The target is an AfsR/SARP family transcriptional regulator from Streptomyces.

Target sequence: MAQTALDIVRNSGPLYADPSLIGQLDRGDLLPEWDDNWVVLEREWLRRLRLQALDTLAERLARHNMPALAVEAALASIRIEPLRENPHRAAVSAHLAEGNMIEALKHYEAFRHLLRTELGAAPSPWFTRTLPLKRR

Starting minibinder sequence: SKRKEIRREIFEAVVEEMQSYVSDDEAEEVDVDEIDVDNMDPDSVKKLLKLLRKAYNSANPDDGDNMIIILAAVMAIINGDDDFLEALAAA

Computed backbone of the complex, before any changes:
């Protein structure tokens, strides 16, 4: 039975659960040997898309009860740009979904320290609303 | 080879999906028949990226999972990562 071209893309749902998707998005710059001006601009645009895709992927994986892969997607996004808050929220949420309260708190504290050190800023209130202040 | 056929099949699927997000007039601004998927020269890359940009500008939040796959596939086609394309086709 012939399958339409749309079926290949639309039936790729299981692939977002495959670590290779995270690896492709984290692969690095497009066409690194090319130095034309238009390629430089497209790399910057694609870099922003890759970050947005990794953040979205982390959220989707957590919602689909795959929190370990959600952490991996969030860490890939953080590796590219460590000061953006969204992937840190995703990592904390994924740790909480796994029942790893200590890892969630450790991640928050590391991000809070990094943000203070690099920008003199604090994370948004989302973290203190989401994380318990007491472990008891 | 089977790798080239898979690459062509994925390319056609991804292009059709991207075209589905944009108006017919905007889709026709990119002549996808001129893209040489077996030899991604600068002009072919520009065309594919132009279509990708149009799709991302037109997609709505409900299309997020598809757009992630589309982005990864476009990157794999441009970089010649046939291992990823085979994994996509096997899914």
């Amino acid at each position: 039975m012939a399958q339409t071209a749309l079926d290949i893309v639309r039936n790729s749902g299981p692939l977002y659960a495959d670590p290779s998707l995270i690896g492709q998005l984290d692969r690095g710059d497009l066409l690194p040997e090319w130095d034309d001006n238009w390629v430089v601009l497209e790399r910057e645009w694609l870099r922003r898309l890759r970050l947005q895709a990794l953040d979205t992927l982390a959220e989707r994986l957590a919602r689909h009860n795959m929190p370990a892969l959600a952490v991996e997607a969030a860490l890939a996004s953080i590796r590219i740009e460590p000061l953006r808050e969204n992937p840190h929220r995703a990592a904390v949420s994924a740790h909480l979904a796994e029942g790893n309260m200590i890892e969630a708190l450790k991640h928050y504290e590391a991000f809070r320290h990094l943000l203070r050190t690099e920008l003199g800023a604090a994370p948004s209130p989302w973290f203190t609303r989401t994380l318990p202040l007491k472990r008891r | 080879s089977k790798r080239k056929e898979i690459r062509r099949e994925i390319f056609e699927a991804v292009v059709e999906e991207m075209q589905s997000y944009v108006s017919d007039d905007e889709a026709e601004e990119v002549d996808v028949d001129e893209i040489d998927v077996d030899n991604m020269d600068p002009d072919s890359v520009k065309k594919l990226l132009k279509l990708l940009r149009k799709a991302y500008n037109s997609a709505n939040p409900d299309d997020g999972d598809n757009m992630i796959i589309i982005l990864a596939a476009v990157m794999a086609i441009i970089n010649g990562d046939d291992d990823f394309l085979e994994a996509l086709a096997a899914a």

All structures here are computer models, and the effects on binding are predicted from them, not measured.

Variant p.Lys46Tyr/p.Asp81Thr has a predicted affinity about equal to that of the starting design, which remains the current lead. Binder Tyr46 rests on target Trp38, as the lysine does. Binder Thr81 gives up a salt bridge to target Arg27 but lies against that arginine and target Gln24, which may compensate.

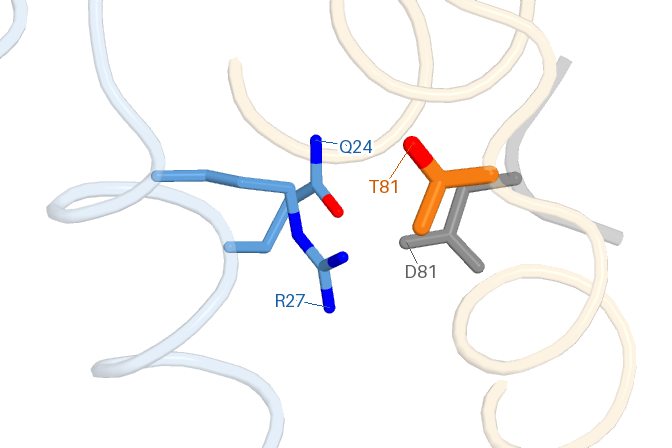
Binder change p.Asp81Thr, with the old side chain in gray, the new one in orange, and target Gln24 and Arg27 in blue. Dashes in these pictures mark polar contacts in a single prediction; the discussion ignores those that don't recur across predictions.

For the binder carrying p.Glu17Asp/p.Ile68Trp, predicted association is disfavored relative to the current lead. The shorter binder Asp17 still reaches target Val9 but loses the salt bridge to Arg10. Binder Trp68 keeps target Leu21, Ala53 and Leu57 while trading Thr56 for Tyr16. Either the lost charge pair or the bulky ring could be responsible.

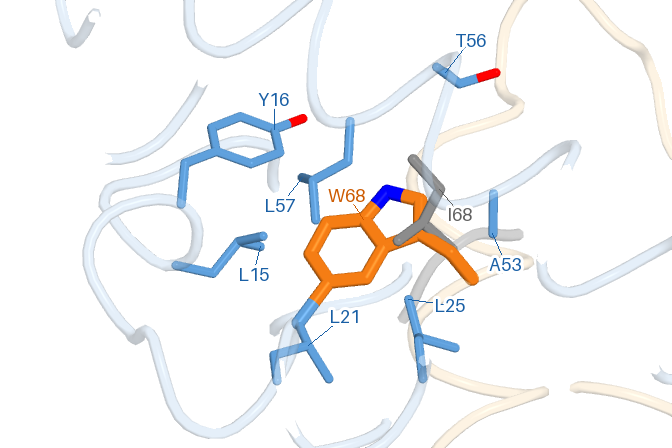
Binder change p.Ile68Trp among target residues including Tyr16, Leu21, Ala53, Thr56 and Leu57.

With p.Leu49Ile/p.Asn79Ser in place, the binder is predicted to roughly match the current lead. Binder residue 49 stays hydrophobic and beside target Glu42, exchanging target Leu46 for Trp45. Binder residue 79 only grazes the target in either form, so there is probably little to lose there.

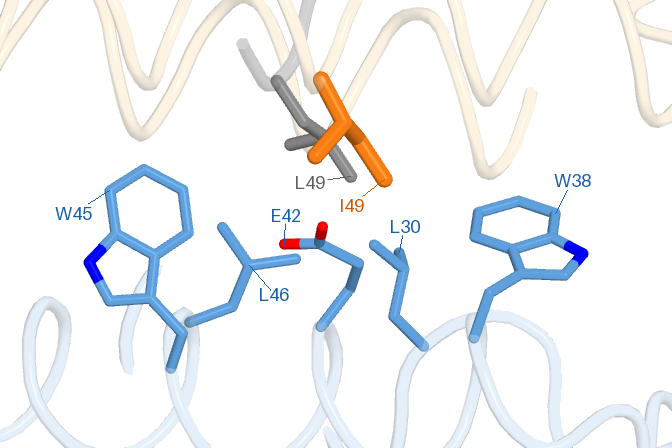
Binder change p.Leu49Ile near target Glu42, Trp45 and Leu46.

Variant p.Ala76Leu/p.Leu88Phe is predicted to be affinity-preserving. Binder Leu76 makes fuller contact with target Gln24 than alanine does, while binder residue 88 remains marginal, brushing target Ala5 instead of Leu15. Binder Val45 and Ile68 lose some hydrophobic contacts, possibly offsetting any gain.

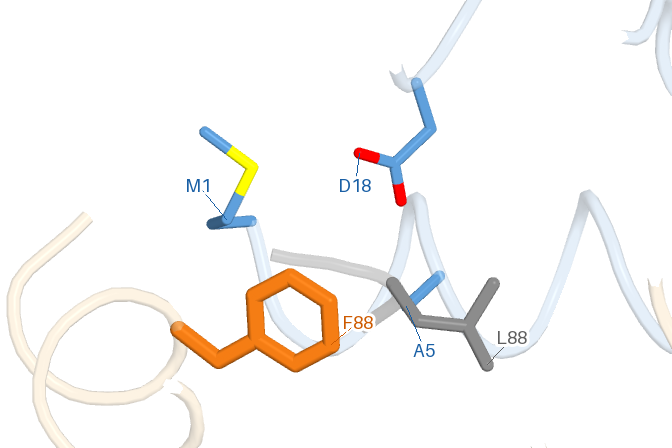
Binder change p.Leu88Phe with target Met1, Ala5 and Asp18, the old binder overlaid on the new pose.

Variant p.Leu49Asp/p.Tyr56Phe has decreased predicted affinity relative to the current lead. Binder residue 49, in helix 3, loses target Leu46 and now puts a negative charge close to target Glu42. Binder Phe56 keeps the tyrosine's contact with target Leu49. Repulsion between the two acids is the likelier explanation, although the changes are not tested separately.

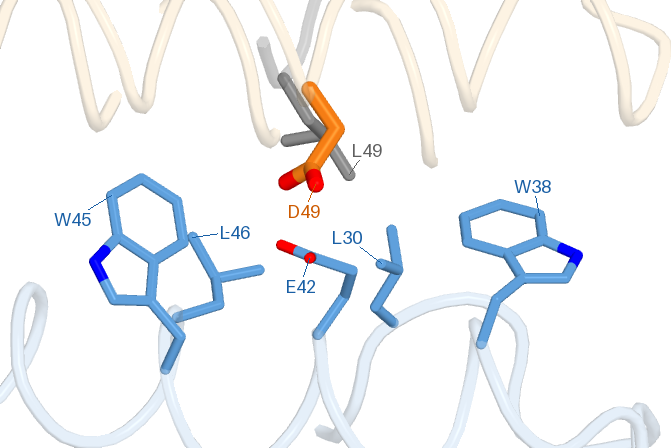
Binder change p.Leu49Asp beside target Glu42, Trp45 and Leu46.

For the binder carrying p.Glu16Leu/p.Phe84Leu, modelled association is on par with the current lead. Binder residue 16 goes from skimming target Leu6 to having no stable contact. In helix 5, binder Leu84 retains target Ser20 and Leu21 but lets go of Gln24. Binder Ala76 and Asn79 pick up that glutamine, the latter through a hydrogen bond, which may cover for the missing ring.

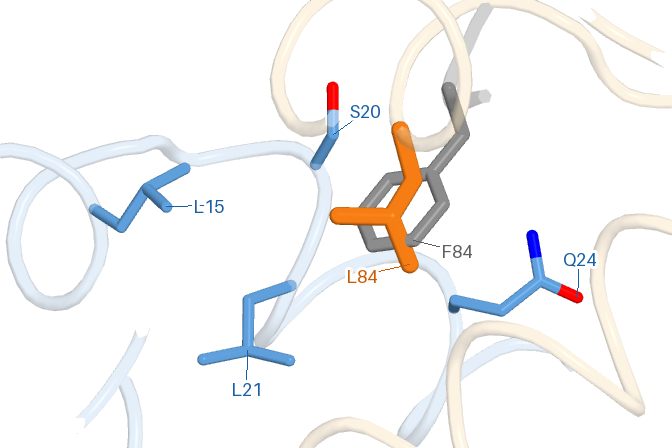
Binder change p.Phe84Leu with target Leu15, Ser20, Leu21 and Gln24.

With p.Lys46Leu/p.Arg53Ala in place, the binder is predicted to underperform the current lead by a wide margin. The complex cannot be modelled reliably, so the new contacts are unknown. In the lead, binder Lys46 lies on target Trp38, and binder Arg53 pairs with target Glu42 while leaning on Trp45. Alanine has neither the charge nor the reach of that arginine, a plausible source of the loss.

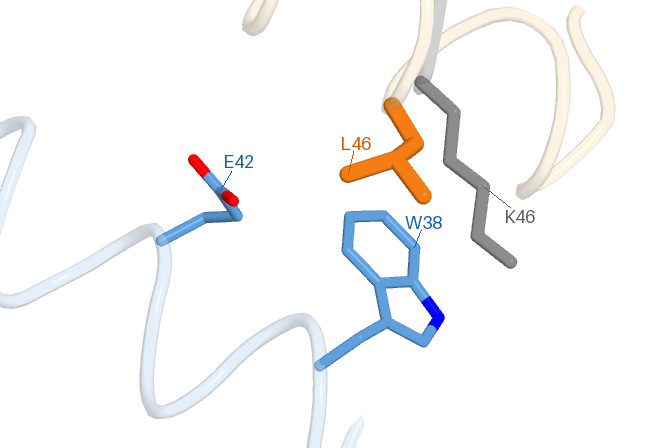
Binder change p.Lys46Leu with target Trp38 and Glu42.

Variant p.Arg53Leu/p.Ala76Pro is predicted to be strongly affinity-lowering. Binder Leu53 keeps target Trp45 but cannot form the salt bridge to Glu42. Binder Pro76 touches target Gln24, yet proline lacks a backbone amide hydrogen and may distort helix 4. Both designs that remove binder Arg53 fare very poorly, suggesting that its charge matters, though each carries a second change.

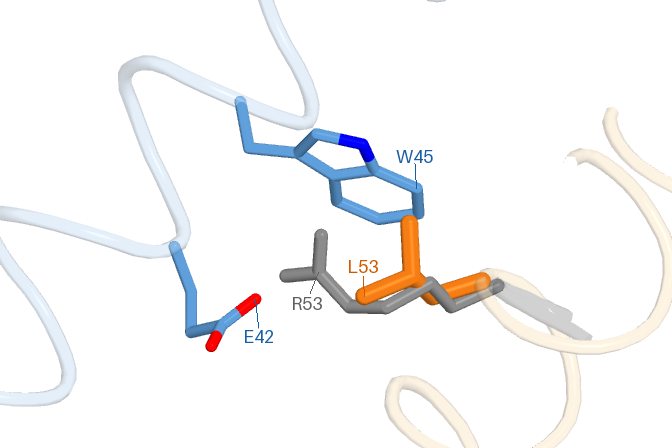
Binder change p.Arg53Leu next to target Glu42 and Trp45.

Variant p.Pro42Ser/p.Ile69Val has a computed affinity close to that of the current lead. Binder Ser42 stays on target Trp34 and adds a hydrogen bond to Trp38. The smaller binder Val69 holds target Ser12 but no longer reaches Leu15 or Leu21. The gain and the loss may cancel.

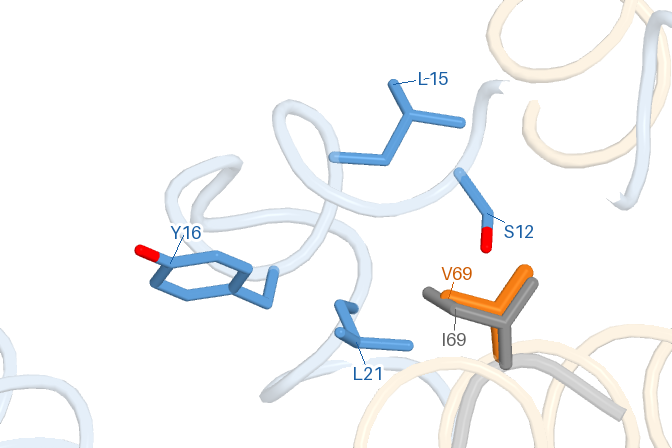
Binder change p.Ile69Val with target Ser12, Leu15, Tyr16 and Leu21.

For the binder carrying p.Asp81His/p.Ala87Lys, predicted association is favored over the current lead. Binder His81, in the loop before helix 5, hydrogen-bonds to target Gln24 and stays against Arg27, whose salt bridge passes to binder Asp83. Where alanine has no lasting contact, binder Lys87 lies along target Leu15 and Ser20 and forms a salt bridge with Asp18. Binder Asn79 also gains a hydrogen bond to the backbone of target Asp29. The wider polar network probably explains the improvement, but neither change can be credited alone. Both are carried forward in the new lead.

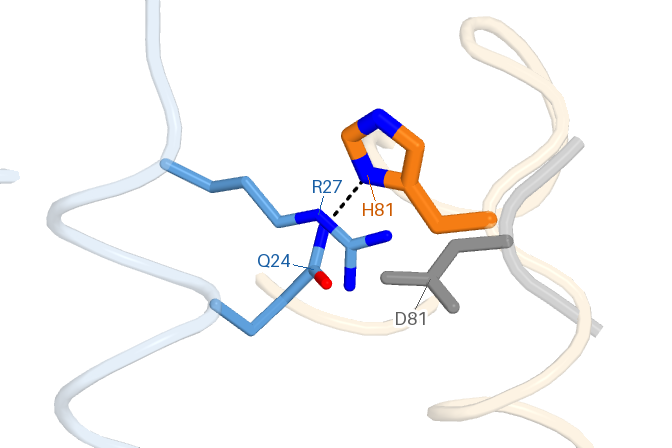
Binder change p.Asp81His beside target Gln24 and Arg27.

With p.Glu12Arg/p.Met75Leu in place, the binder is expected to perform much like the current lead, and neither change is kept. Binder Arg12 only brushes target Ala5, from a position that previously has no steady partner. Binder Leu75 keeps the methionine's contact with target Arg50 but not with Leu30, a conservative swap that appears to be tolerated.

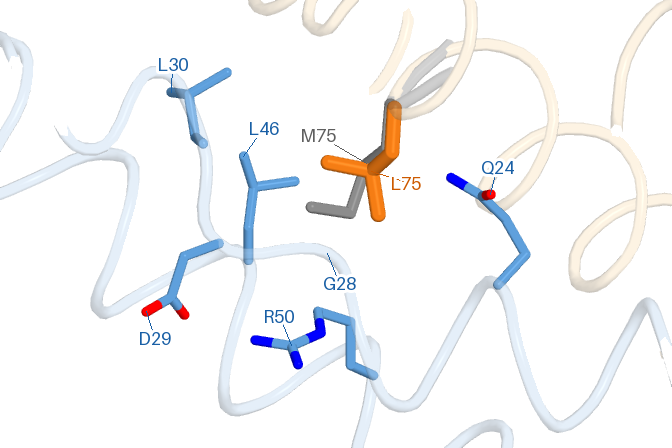
Binder change p.Met75Leu near target Gly28, Leu30 and Arg50.

Variant p.Glu16Val/p.His81Leu is predicted to be affinity-lowering. Binder Val16 loses the glutamate's contact with target Leu6. Binder Leu81 cannot make the side-chain hydrogen bond to target Gln24 and leaves Arg27, which also loses its salt bridge to binder Asp83. This polar patch seems poorly suited to a purely hydrophobic residue, though the change at binder position 16 may contribute.

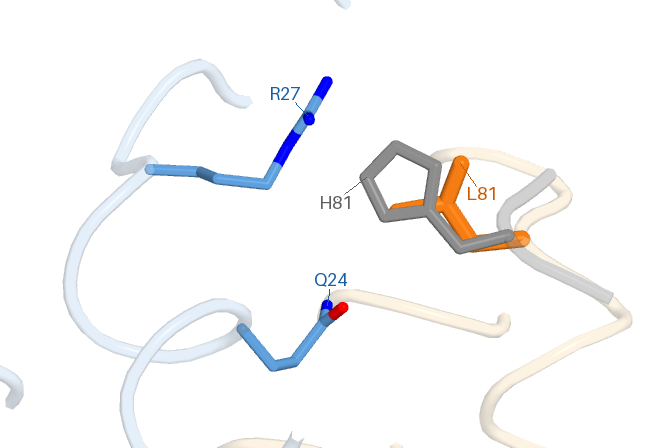
Binder change p.His81Leu with target Gln24 and Arg27.

Variant p.Lys46Ile/p.Ala72Leu has sharply decreased predicted affinity relative to the current lead. No trustworthy placement on the target emerges. In the lead, binder Lys46 contacts target Trp38, and binder Ala72, in helix 4, sits against target Gln24. Leucine may be too large for the alanine's space, but an effect of losing the lysine cannot be excluded.

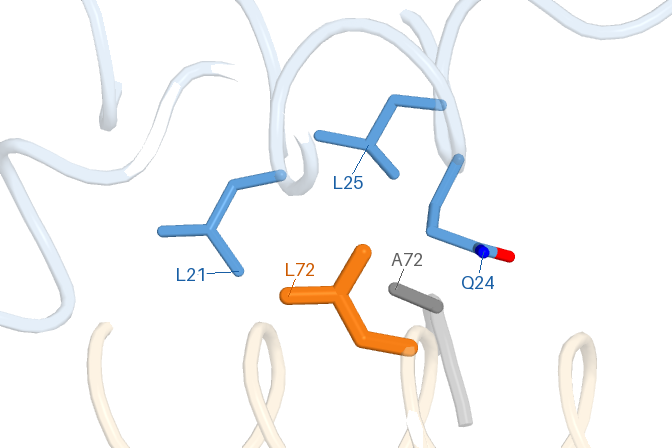
Binder change p.Ala72Leu with target Leu21, Gln24 and Leu25.

For the binder carrying p.Glu16Asp/p.Met75Glu, computed association is on par with the current lead. Binder Asp16 has only a faint contact left with target Leu6. Binder Glu75 gains a salt bridge to target Arg50 but loses Leu30, so a charge pair appears to stand in for hydrophobic contact without net benefit.

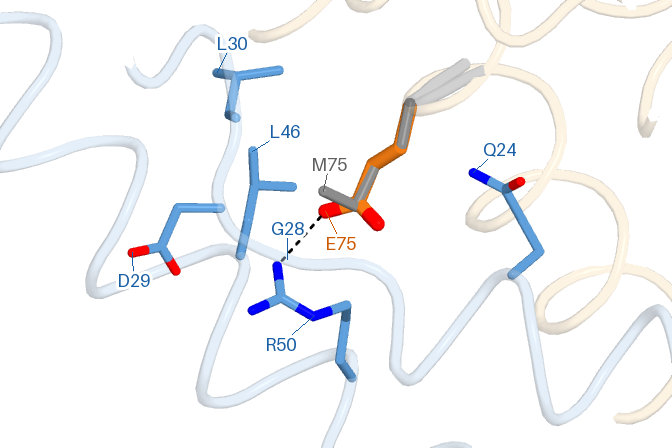
Binder change p.Met75Glu near target Leu30 and Arg50.

With p.Leu49Val/p.Ala72Arg in place, the binder is predicted to fall far short of the current lead. The modelled complex is too uncertain to supply new contacts. In the lead, binder Leu49 meets target Glu42 and binder Ala72 meets target Gln24. Since isoleucine is tolerated at binder position 49, crowding by the long arginine seems a likelier cause than the valine.

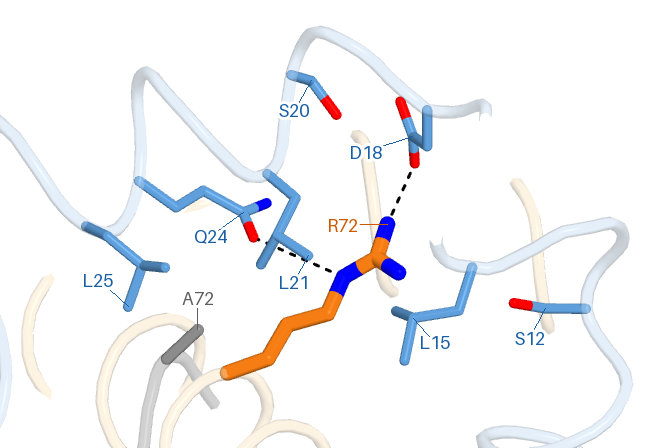
Binder change p.Ala72Arg among target residues including Leu21, Gln24 and Leu25.

Variant p.Val45Tyr/p.Lys46Tyr is modelled as affinity-lowering. Binder Tyr45 touches target Leu31 and Trp34 instead of Trp38, while binder Tyr46 keeps the lysine's contact with that tryptophan. The same Tyr46 appears in an earlier neutral design, which points tentatively to the extra bulk at binder position 45. The contacts alone do not explain the drop.

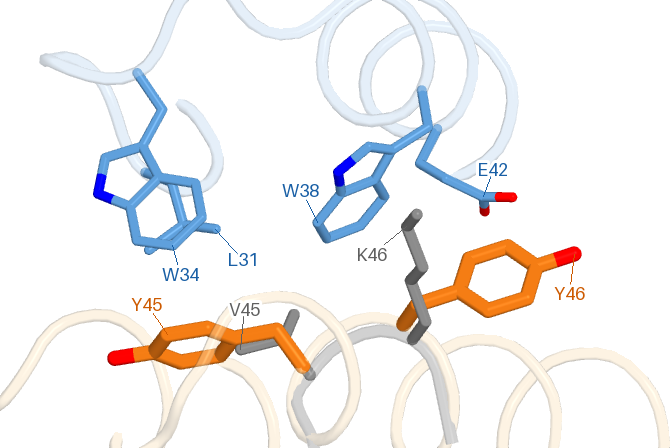
Binder changes p.Val45Tyr/p.Lys46Tyr with target Leu31, Trp34, Trp38 and Glu42.

Variant p.Asp65Met/p.Met75Leu has increased predicted affinity relative to the current lead. In helix 4, binder Met65 replaces a salt bridge to target Arg60 with packing against target Tyr16, Leu57 and Arg60. Binder Leu75 keeps target Leu30 and Arg50 and adds Gly28. The leucine brings no gain when paired with p.Glu12Arg, so covering nonpolar surface with the flexible methionine may be the main benefit, although no design isolates it. Both changes are carried forward.

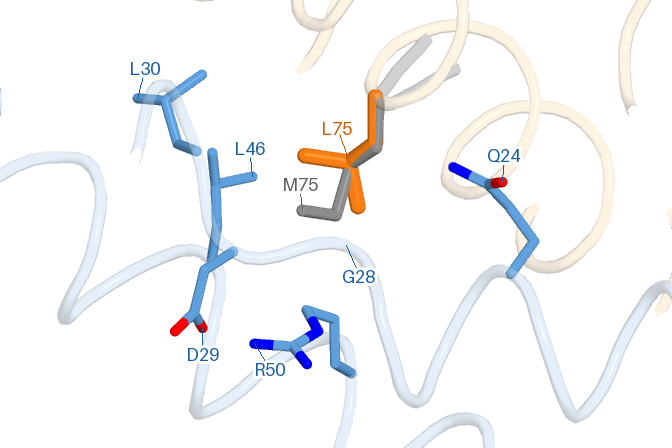
Binder change p.Met75Leu with target Gln24, Gly28, Leu30 and Arg50.

For the binder carrying p.Leu49Asn/p.Ala72Glu, predicted association is strongly disfavored relative to the current lead. No dependable bound arrangement is found. In the lead, binder Leu49 nestles against target Leu30, Glu42 and Leu46, and binder Ala72 lightly contacts target Leu21, Gln24 and Leu25. Both changes would bring polar groups into leucine-rich surroundings, and the glutamate also adds bulk, so either could be at fault.

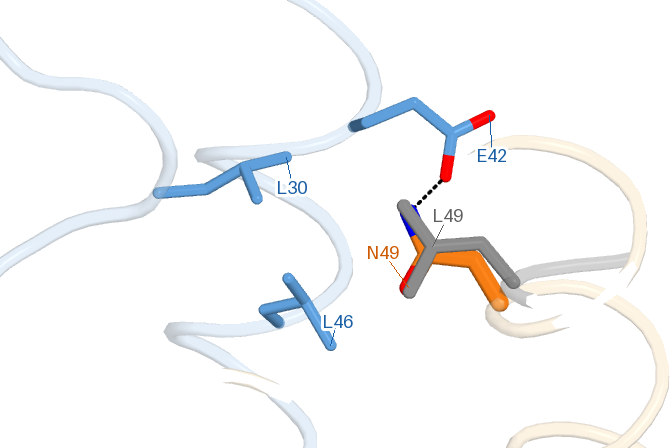
Binder change p.Leu49Asn with target Leu30, Glu42 and Leu46.

The best design overall is p.Asp65Met/p.Met75Leu/p.Asp81His/p.Ala87Lys. It is predicted to bind better than the starting design, and its interface is modelled with confidence.

Final sequence: SKRKEIRREIFEAVVEEMQSYVSDDEAEEVDVDEIDVDNMDPDSVKKLLKLLRKAYNSANPDDGMNMIIILAAVLAIINGHDDFLEKLAAA

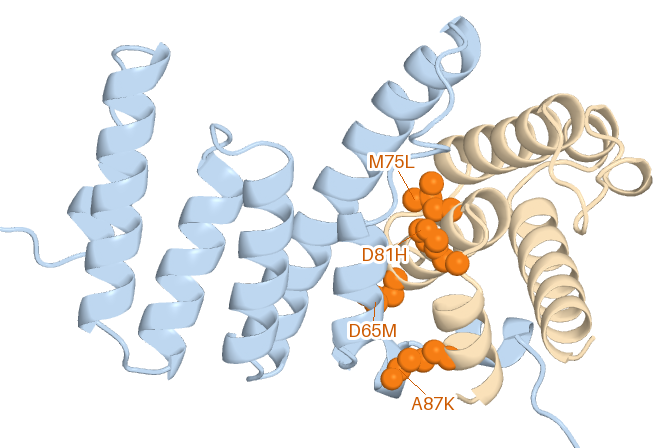
The whole final complex, with the target in pale blue, the binder in pale orange, and side chains that differ from the start as orange spheres.

The predictions favor a binder whose helix 4 presents a hydrophobic face. Binder Met65 covers target Tyr16, Leu57 and Arg60, and binder Ile68, Ile69, Leu71 and Ile78 spread over a surface that includes target Leu15, Leu21, Leu25, Leu30 and Leu31. Binder position 75, beside target Arg50, accepts leucine, methionine or glutamate. Binder position 72 is best left as alanine, since every design with a larger residue there fares far worse, albeit always alongside another change.

On helix 3, the favored binder residues are a compact valine at 45, leucine or isoleucine at 49, and an arginine at 53 that pairs with target Glu42 and rests on Trp45. Polar partners complete the interface: binder Glu17 for target Arg10, binder His81 for target Gln24, binder Asp83 for target Arg27, and binder Lys87 for target Asp18. With the caution that all changes come in pairs, the predictions argue against giving the binder a shorter acid at 17, large rings at 45 or 68, an acidic or polar residue at 49, an uncharged residue at 53, anything bulky at 72, proline within helix 4, or leucine at 81.